A tyrosine, set on a strand beside a helix, marks the centre of this binding site on a ShKT domain-containing protein from Anura (frogs and toads). The sequence shown may be a single domain of that protein, and the binder is a 120-residue nanobody. Every structure and effect on binding here is a computed estimate, and none has been measured.

Target: MRLYRSIGGRPVDIKQENIKKMKTVSFSALSTKNKKIQDIIVNTHNILRSSVDPPATNMLKMHWNKEAAKTAEKWAKLCLQNHSPKEIRVTSKFRCGENLYFSTFKTAWEDVINAFFSEREDFVYGKGGKRPGLEIGHYTQLMWYRTHQIGCYVHKCPQSLYRYSYVCHYCPAGNTGNLKVPYKAGLRCADCRGSCDKGLCSKYSAACESVDKHKCMCKANSCPYQDKFKNCEEFNVDGACAKDKALKYDCPATCLCTNKQIK

Starting nanobody: QVQLQESGGGLVQPGGSLRLSCTASESSYRILYWGWYRQISGKERELVARIKTIGDDTDYSDSVKGRFTITRDNTKNTVYLQMNSLKRGDTAVYYCNADAWRGGFVLDIWGQGTQVTVSS

Modelled complex:
Amino acid sequence: MRLYRSIGGRPVDIKQENIKKMKTVSFSALSTKNKKIQDIIVNTHNILRSSVDPPATNMLKMHWNKEAAKTAEKWAKLCLQNHSPKEIRVTSKFRCGENLYFSTFKTAWEDVINAFFSEREDFVYGKGGKRPGLEIGHYTQLMWYRTHQIGCYVHKCPQSLYRYSYVCHYCPAGNTGNLKVPYKAGLRCADCRGSCDKGLCSKYSAACESVDKHKCMCKANSCPYQDKFKNCEEFNVDGACAKDKALKYDCPATCLCTNKQIK
Amino acid sequence: QVQLQESGGGLVQPGGSLRLSCTASESSYRILYWGWYRQISGKERELVARIKTIGDDTDYSDSVKGRFTITRDNTKNTVYLQMNSLKRGDTAVYYCNADAWRGGFVLDIWGQGTQVTVSS
Repeated sequence: MRLYRSIGGRPVDIKQENIKKMKTVSFSALSTKNKKIQDIIVNTHNILRSSVDPPATNMLKMHWNKEAAKTAEKWAKLCLQNHSPKEIRVTSKFRCGENLYFSTFKTAWEDVINAFFSEREDFVYGKGGKRPGLEIGHYTQLMWYRTHQIGCYVHKCPQSLYRYSYVCHYCPAGNTGNLKVPYKAGLRCADCRGSCDKGLCSKYSAACESVDKHKCMCKANSCPYQDKFKNCEEFNVDGACAKDKALKYDCPATCLCTNKQIK
Repeated sequence: QVQLQESGGGLVQPGGSLRLSCTASESSYRILYWGWYRQISGKERELVARIKTIGDDTDYSDSVKGRFTITRDNTKNTVYLQMNSLKRGDTAVYYCNADAWRGGFVLDIWGQGTQVTVSS
């Protein structure tokens, strides 16, 4: 007799999972508490981000973020298997986006990320989806230029047919504007000259700015702030950021980050 | 709903060839992974061949390497299994399998199976 935990559905055959998929991979081998797994997730994202077509001028390199991994863990453990509320995926610095993968079988993290990437076949740069209603949001989040922090978690949800819940949080959130253009097309790293790492804008500019006459401080290519509104730049005219405390509060990326930072 | 439709099974002499095909019915799903499995009478269902749709990485069981080739046509949502140099031990029901992606979920979908008989 096969064991199953589905509600009203056909039972999942444990033998079929074993003959079909990664039967030799233990669930604990997928844990994102493991640095090797964190590196696989980060490197897979960066390889895909560096190889976009058309090329990107402003694609930031991603790095692992422990806070984002914790928000992903908290959500995955609830086993609700839908998108989290935005207030759940907030770190000390950013509101985060979310990609989700739910399966009946264990999946290697490279394959999870490539599932997000597979929506590229329905995407045309500048146009968005090839047809109305096609899902492209996993791909556009994956390729979102200003996202530079990632944290993921996988949880086994025994009460669900889709017992493996993979959650990734992307900080700052992507898909917060025109999904048709998730990055700026042009010469690789044109917006971060001197700070290019295999086609990605690195965390810090090689160019330094003086903060006093005796030292030079390198600025981060990324902006540590996030605007609340899409149209923040429309309001920063005639020094408004220096004059208007409400504008600075609502539009901190616009007001506080330099033209050299990827905002 | 996604359904898989297999074709191409039949009777063939040892040393002969057959080509199986399998088409997914629903265009709103993205197939991530195609597989061919078989069930030899009295045995458990076993992997024959599989292909990822990203990168076209393939994997074959040892018993069919060099004789069978899995390919796909992305535009038709179709997978093929070219079976050459068939042996009596290849007699089985052959099943198409797909991992179908939509909305964050991976559906595990199986065809009805097609009989391949290798006999003189």

Numbering runs sequentially along each chain and follows no antibody scheme. The nanobody's CDR3 lies along the strand carrying target Tyr101 and Phe102, while CDR1 and CDR2 face the helix spanning target Asp111 to Asp122. Each trial modifies the parent, meaning the best design so far.

## Trial 1: Gly104 and Phe105

Changing both Gly104 and Phe105 to Ser in CDR3 is expected to reduce affinity sharply. In the parent, Gly104 forms a backbone hydrogen bond with target Phe102, and binder Phe105 rests against target Phe102 and Tyr162. The variant has no reliable docked position. Losing the aromatic ring or glycine's flexibility could be responsible, but this trial cannot separate the two.

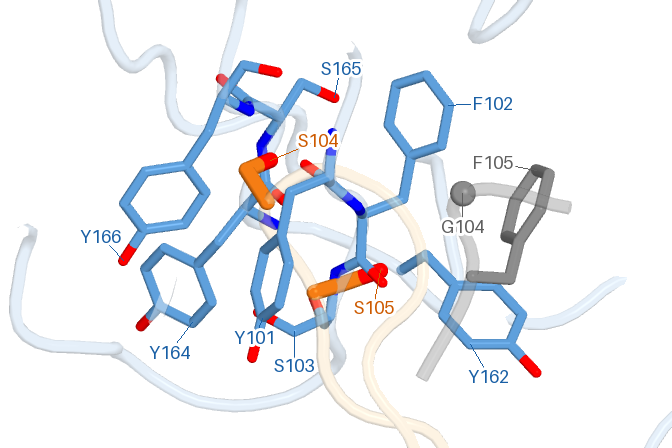
Gly104 to Ser and Phe105 to Ser, overlaid on the parent's pose near target Phe102 and Tyr162, with old side chains gray, new ones orange and target residues blue. Only one of the repeated predictions is pictured each time, with dashes for its possible hydrogen bonds; a bond that most other predictions lack is treated as absent in the text.

## Trial 2: Val106

Val106 to Pro, also in CDR3, gives a far poorer predicted binder. Valine touches target Tyr101 and Phe105 and makes a second backbone hydrogen bond with target Phe102. With proline, the prediction settles on no convincing complex. Proline has no amide hydrogen and restricts the backbone, so it probably disrupts pairing with the target strand.

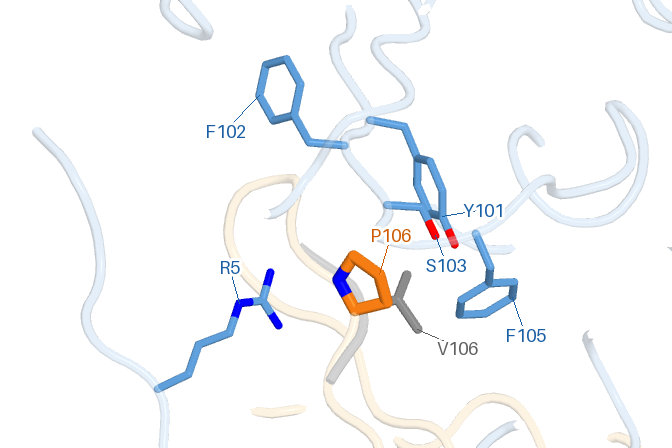
Val106 to Pro, with target Tyr101, Phe102 and Phe105.

## Trial 3: Tyr29

Tyr29 to Ser in CDR1 comes out ahead in the prediction and becomes the parent. Neither residue makes steady contact with the target, but the nanobody shifts. Its framework residues Tyr37 and Leu47 gain contacts with target Ile19 and Met22 respectively, while its Arg30 loses its packing and hydrogen bond with target Ser118. The effect seems indirect, and the contacts do not reveal its cause.

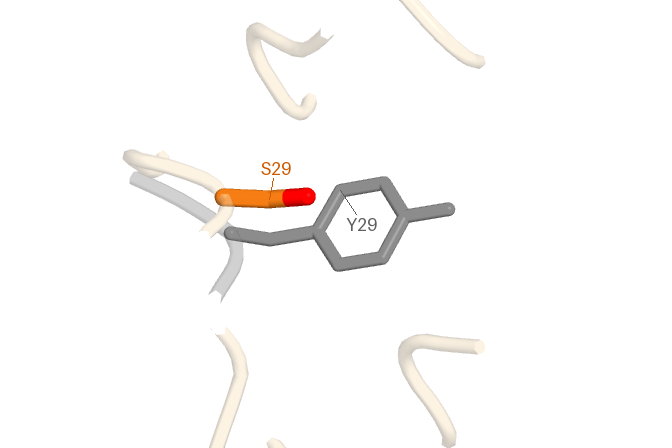
Tyr29 to Ser, with no target residue close enough to draw.

## Trial 4: Leu32

Leu32 to Ile in CDR1 scores below the parent. Leucine sits against Ala115 on the target helix, whereas isoleucine only grazes Ala115 and Ser118. Binder Arg30 regains its contact with Ser118, yet the design still trails. Isoleucine branches closer to the backbone and may reach the helix less well in this setting.

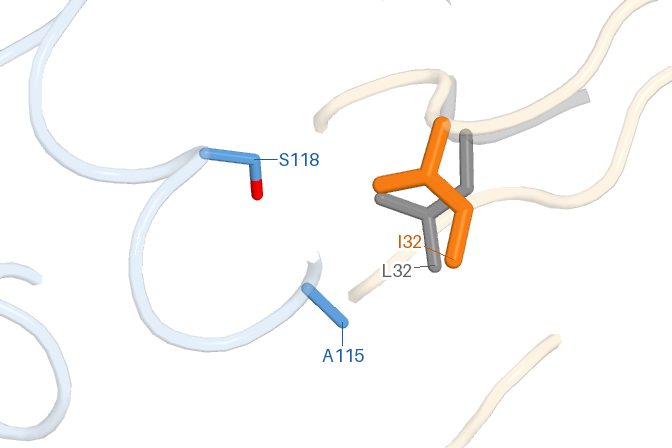
Leu32 to Ile, with target Ala115 and Ser118.

## Trial 5: Lys52

Lys52 to Arg in CDR2 is predicted to be harmful. Both side chains form a salt bridge with target Asp111, but binder Leu47 loses touch with target Met22. Matching the charge is apparently not enough, and the bulkier arginine may fit less comfortably.

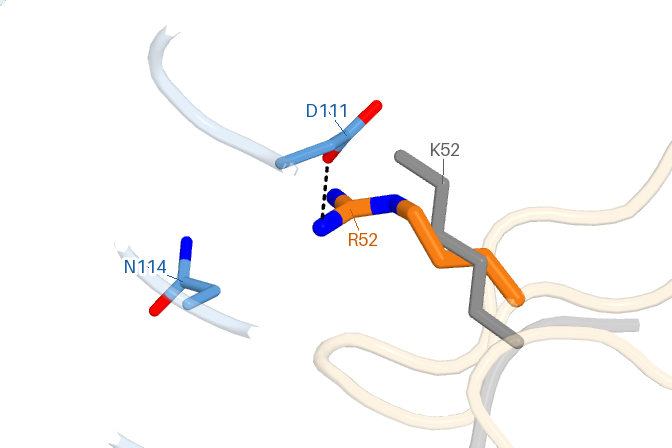
Lys52 to Arg, with target Asp111 and Asn114.

## Trial 6: Trp101

Trp101 to His in CDR3 is predicted to be harmless but no improvement, so the parent stays. In the parent, tryptophan occupies a pocket of target Tyr101, Ala115, Phe116 and His138 and hydrogen bonds to target Glu119. Histidine gives up Ala115 and Glu119 but bonds to the backbone of target Leu100. Contacts also appear elsewhere, including binder Tyr33 against target Phe105, so gains and losses may cancel.

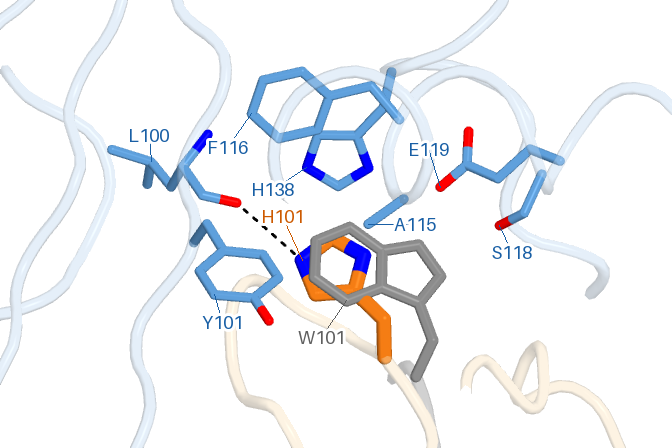
Trp101 to His, with target Leu100, Tyr101, Ala115, Phe116, Glu119 and His138.

## Trial 7: Trp101

Trp101 to Phe is expected to enhance affinity and is carried forward. Phenylalanine keeps all four pocket contacts, losing only the hydrogen bond to target Glu119. Binder Arg30 now lies against target Ser118 and Glu119, and binder Tyr33 meets target Phe105. A smaller ring may let these neighbours approach, as with histidine, while phenylalanine better suits the largely nonpolar pocket.

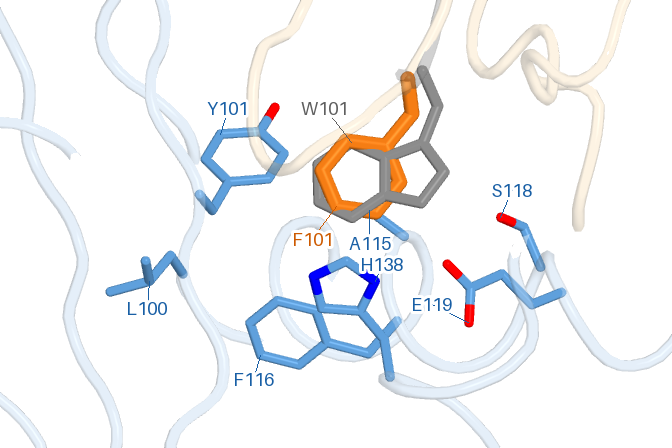
Trp101 to Phe, with target Tyr101, Ala115, Phe116, Glu119 and His138.

## Trial 8: Ile54

Ile54 to Leu in CDR2 scores level with the parent and is not kept. Isoleucine touches target Asn114 and Ser118, while leucine touches only Asn114. The Ser118 contact from this position seems to matter little.

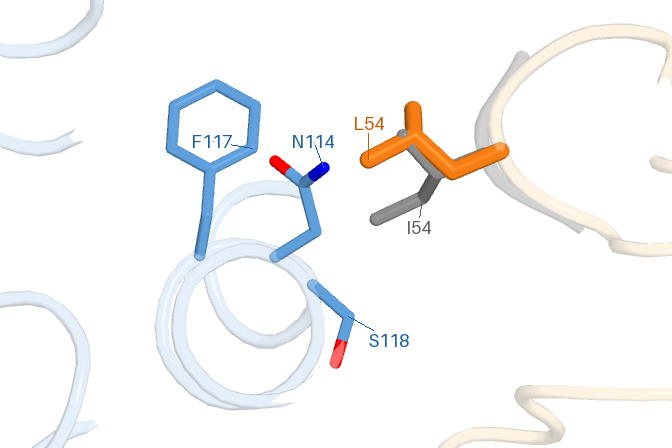
Ile54 to Leu, with target Asn114, Phe117 and Ser118.

## Trial 9: Lys52 and Ile54

Combining Lys52 to Arg with Ile54 to Leu gives a poorer predicted binder. Arginine keeps the salt bridge to target Asp111, and leucine again touches only target Asn114. The nanobody shifts, and target Lys20 loses its hydrogen bond with binder Asn97 and its salt bridge with binder Asp108. Since leucine alone is neutral, arginine is the likelier cause.

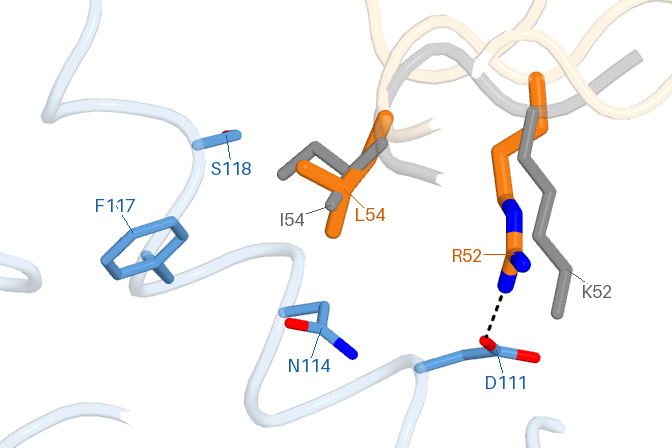
Lys52 to Arg and Ile54 to Leu, with target Asp111, Asn114, Phe117 and Ser118.

## Trial 10: Ile54

Ile54 to Met leaves predicted affinity about the same, and the parent is unchanged. The longer side chain keeps target Asn114 and Ser118 and also reaches Phe117, while binder Tyr33 loses its contact with target Phe105. This patch of helix appears to accept several hydrophobic shapes.

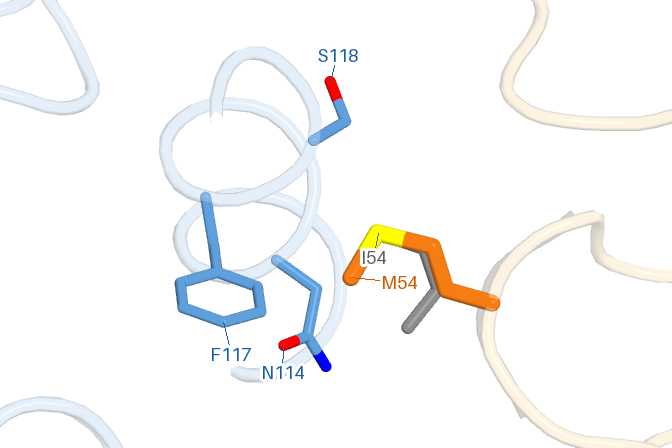
Ile54 to Met, with target Asn114, Phe117 and Ser118.

## Trial 11: Lys52

Lys52 to Arg, now alone on the parent carrying Phe101, comes out behind in the prediction. The salt bridge to target Asp111 persists, but binder Tyr33 parts from target Phe105. Every arginine variant loses a contact elsewhere, which suggests that accommodating it disturbs the wider interface.

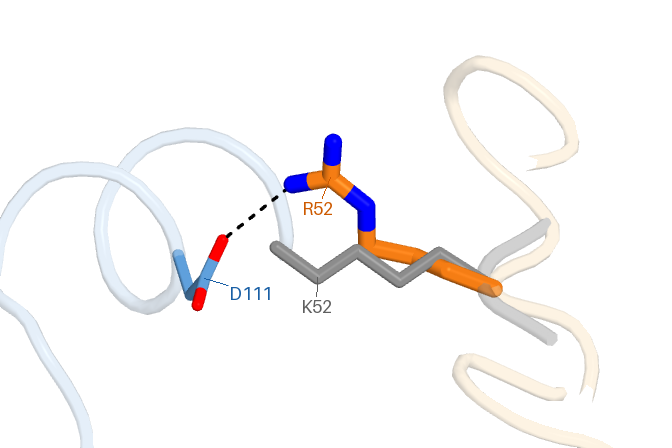
Lys52 to Arg, with target Asp111.

## Trial 12: Ser28

Ser28 to Glu in CDR1 makes little difference to the prediction and is set aside. Serine only brushes target Gly133 and Leu134, whereas glutamate lies against both. It gains no salt bridge, which may be why the extra contact brings no benefit.

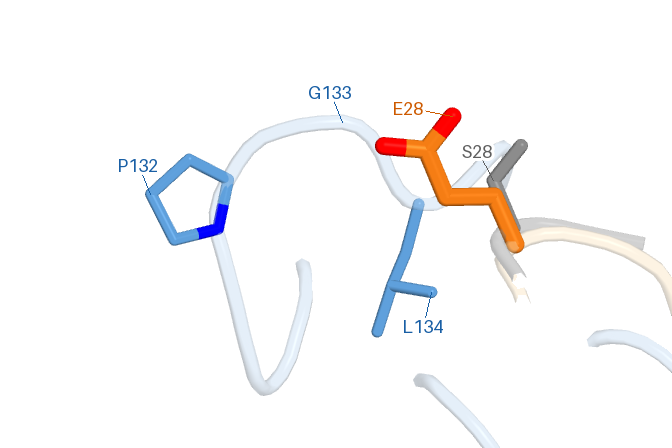
Ser28 to Glu, with target Pro132, Gly133 and Leu134.

## Trial 13: Leu32 and Tyr33

Leu32 to Ile together with Tyr33 to Phe, both in CDR1, scores above the parent and replaces it. Isoleucine keeps leucine's contact with target Ala115 and adds target Tyr101. Phenylalanine keeps tyrosine's contact with target Phe105 and adds target Asp111, against which binder Lys52 now also packs.

Isoleucine is unfavourable in trial 4, but both positions 33 and 101 of the binder now differ from that design. Its fit may depend on these neighbours, or Phe33 may outweigh its cost. The gain can only be assigned to the pair.

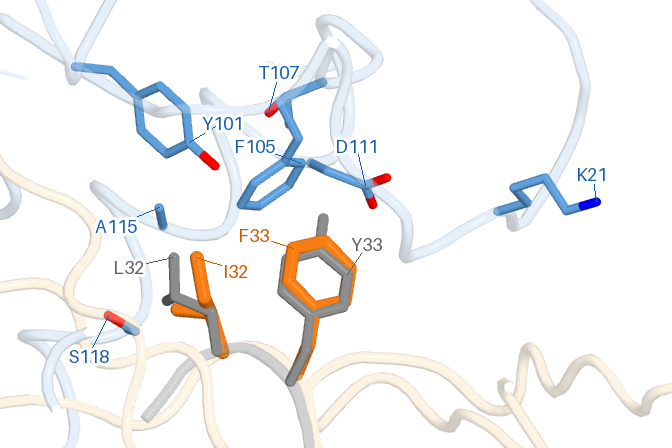
Leu32 to Ile and Tyr33 to Phe, with target Tyr101, Phe105, Asp111 and Ala115.

## Trial 14: Gly104

Gly104 to Pro in CDR3 is expected to reduce affinity and is dropped. Proline preserves the backbone hydrogen bond with target Phe102 and adds packing against target Leu100 and Phe102, while binder Phe33 reaches target Thr107. However, binder Gly103 loses its backbone hydrogen bond to target Glu135. The rigid ring may bend the loop away from that partner.

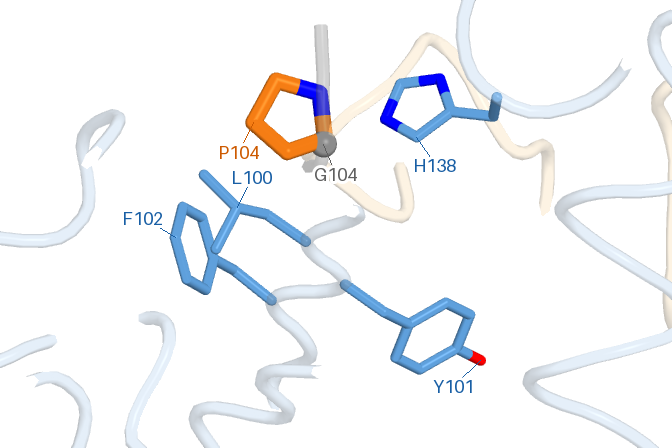
Gly104 to Pro, with target Leu100, Tyr101, Phe102 and His138.

## What the predictions favor

The best design comes from trial 13 and carries four substitutions: Tyr29 to Ser, Leu32 to Ile, Tyr33 to Phe and Trp101 to Phe. It is a far better predicted binder than the start, with a confidently modelled interface.

Final nanobody: QVQLQESGGGLVQPGGSLRLSCTASESSSRIIFWGWYRQISGKERELVARIKTIGDDTDYSDSVKGRFTITRDNTKNTVYLQMNSLKRGDTAVYYCNADAFRGGFVLDIWGQGTQVTVSS

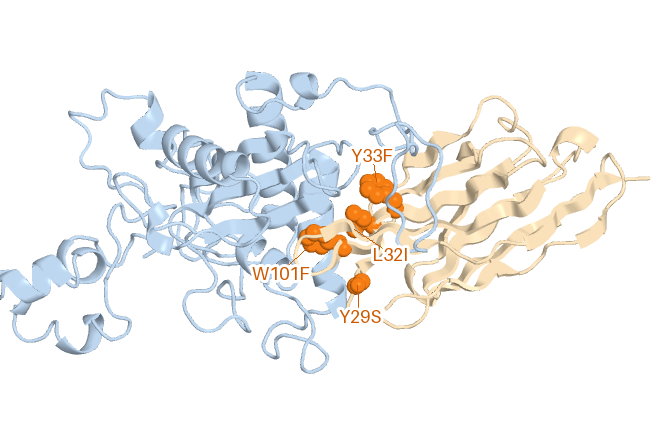
The whole final complex, with the target pale blue, the binder pale orange and side chains that differ from the start as orange spheres.

The predictions favor a CDR3 that pairs with target Phe102 through the backbones of Gly104 and Val106, with binder Phe105 against target Phe102 and Tyr162. At binder position 101, phenylalanine suits the pocket beside target Tyr101 better than tryptophan or histidine does. In CDR1, they favor serine at 29 and the hydrophobic pair Ile32 and Phe33. Binder position 54 accepts isoleucine, leucine or methionine.

Around this core, target Asp111 is better served by Lys52 than by arginine. Binder Asp99 and Asp108 pair with target Lys20, Arg30 with target Asp122, and Glu26 with target Arg131, though no trial tests these binder residues. The changes to avoid are proline at binder position 104 or 106, serine at both 104 and 105, arginine at 52, and Ile32 without its Phe33 and Phe101 neighbours.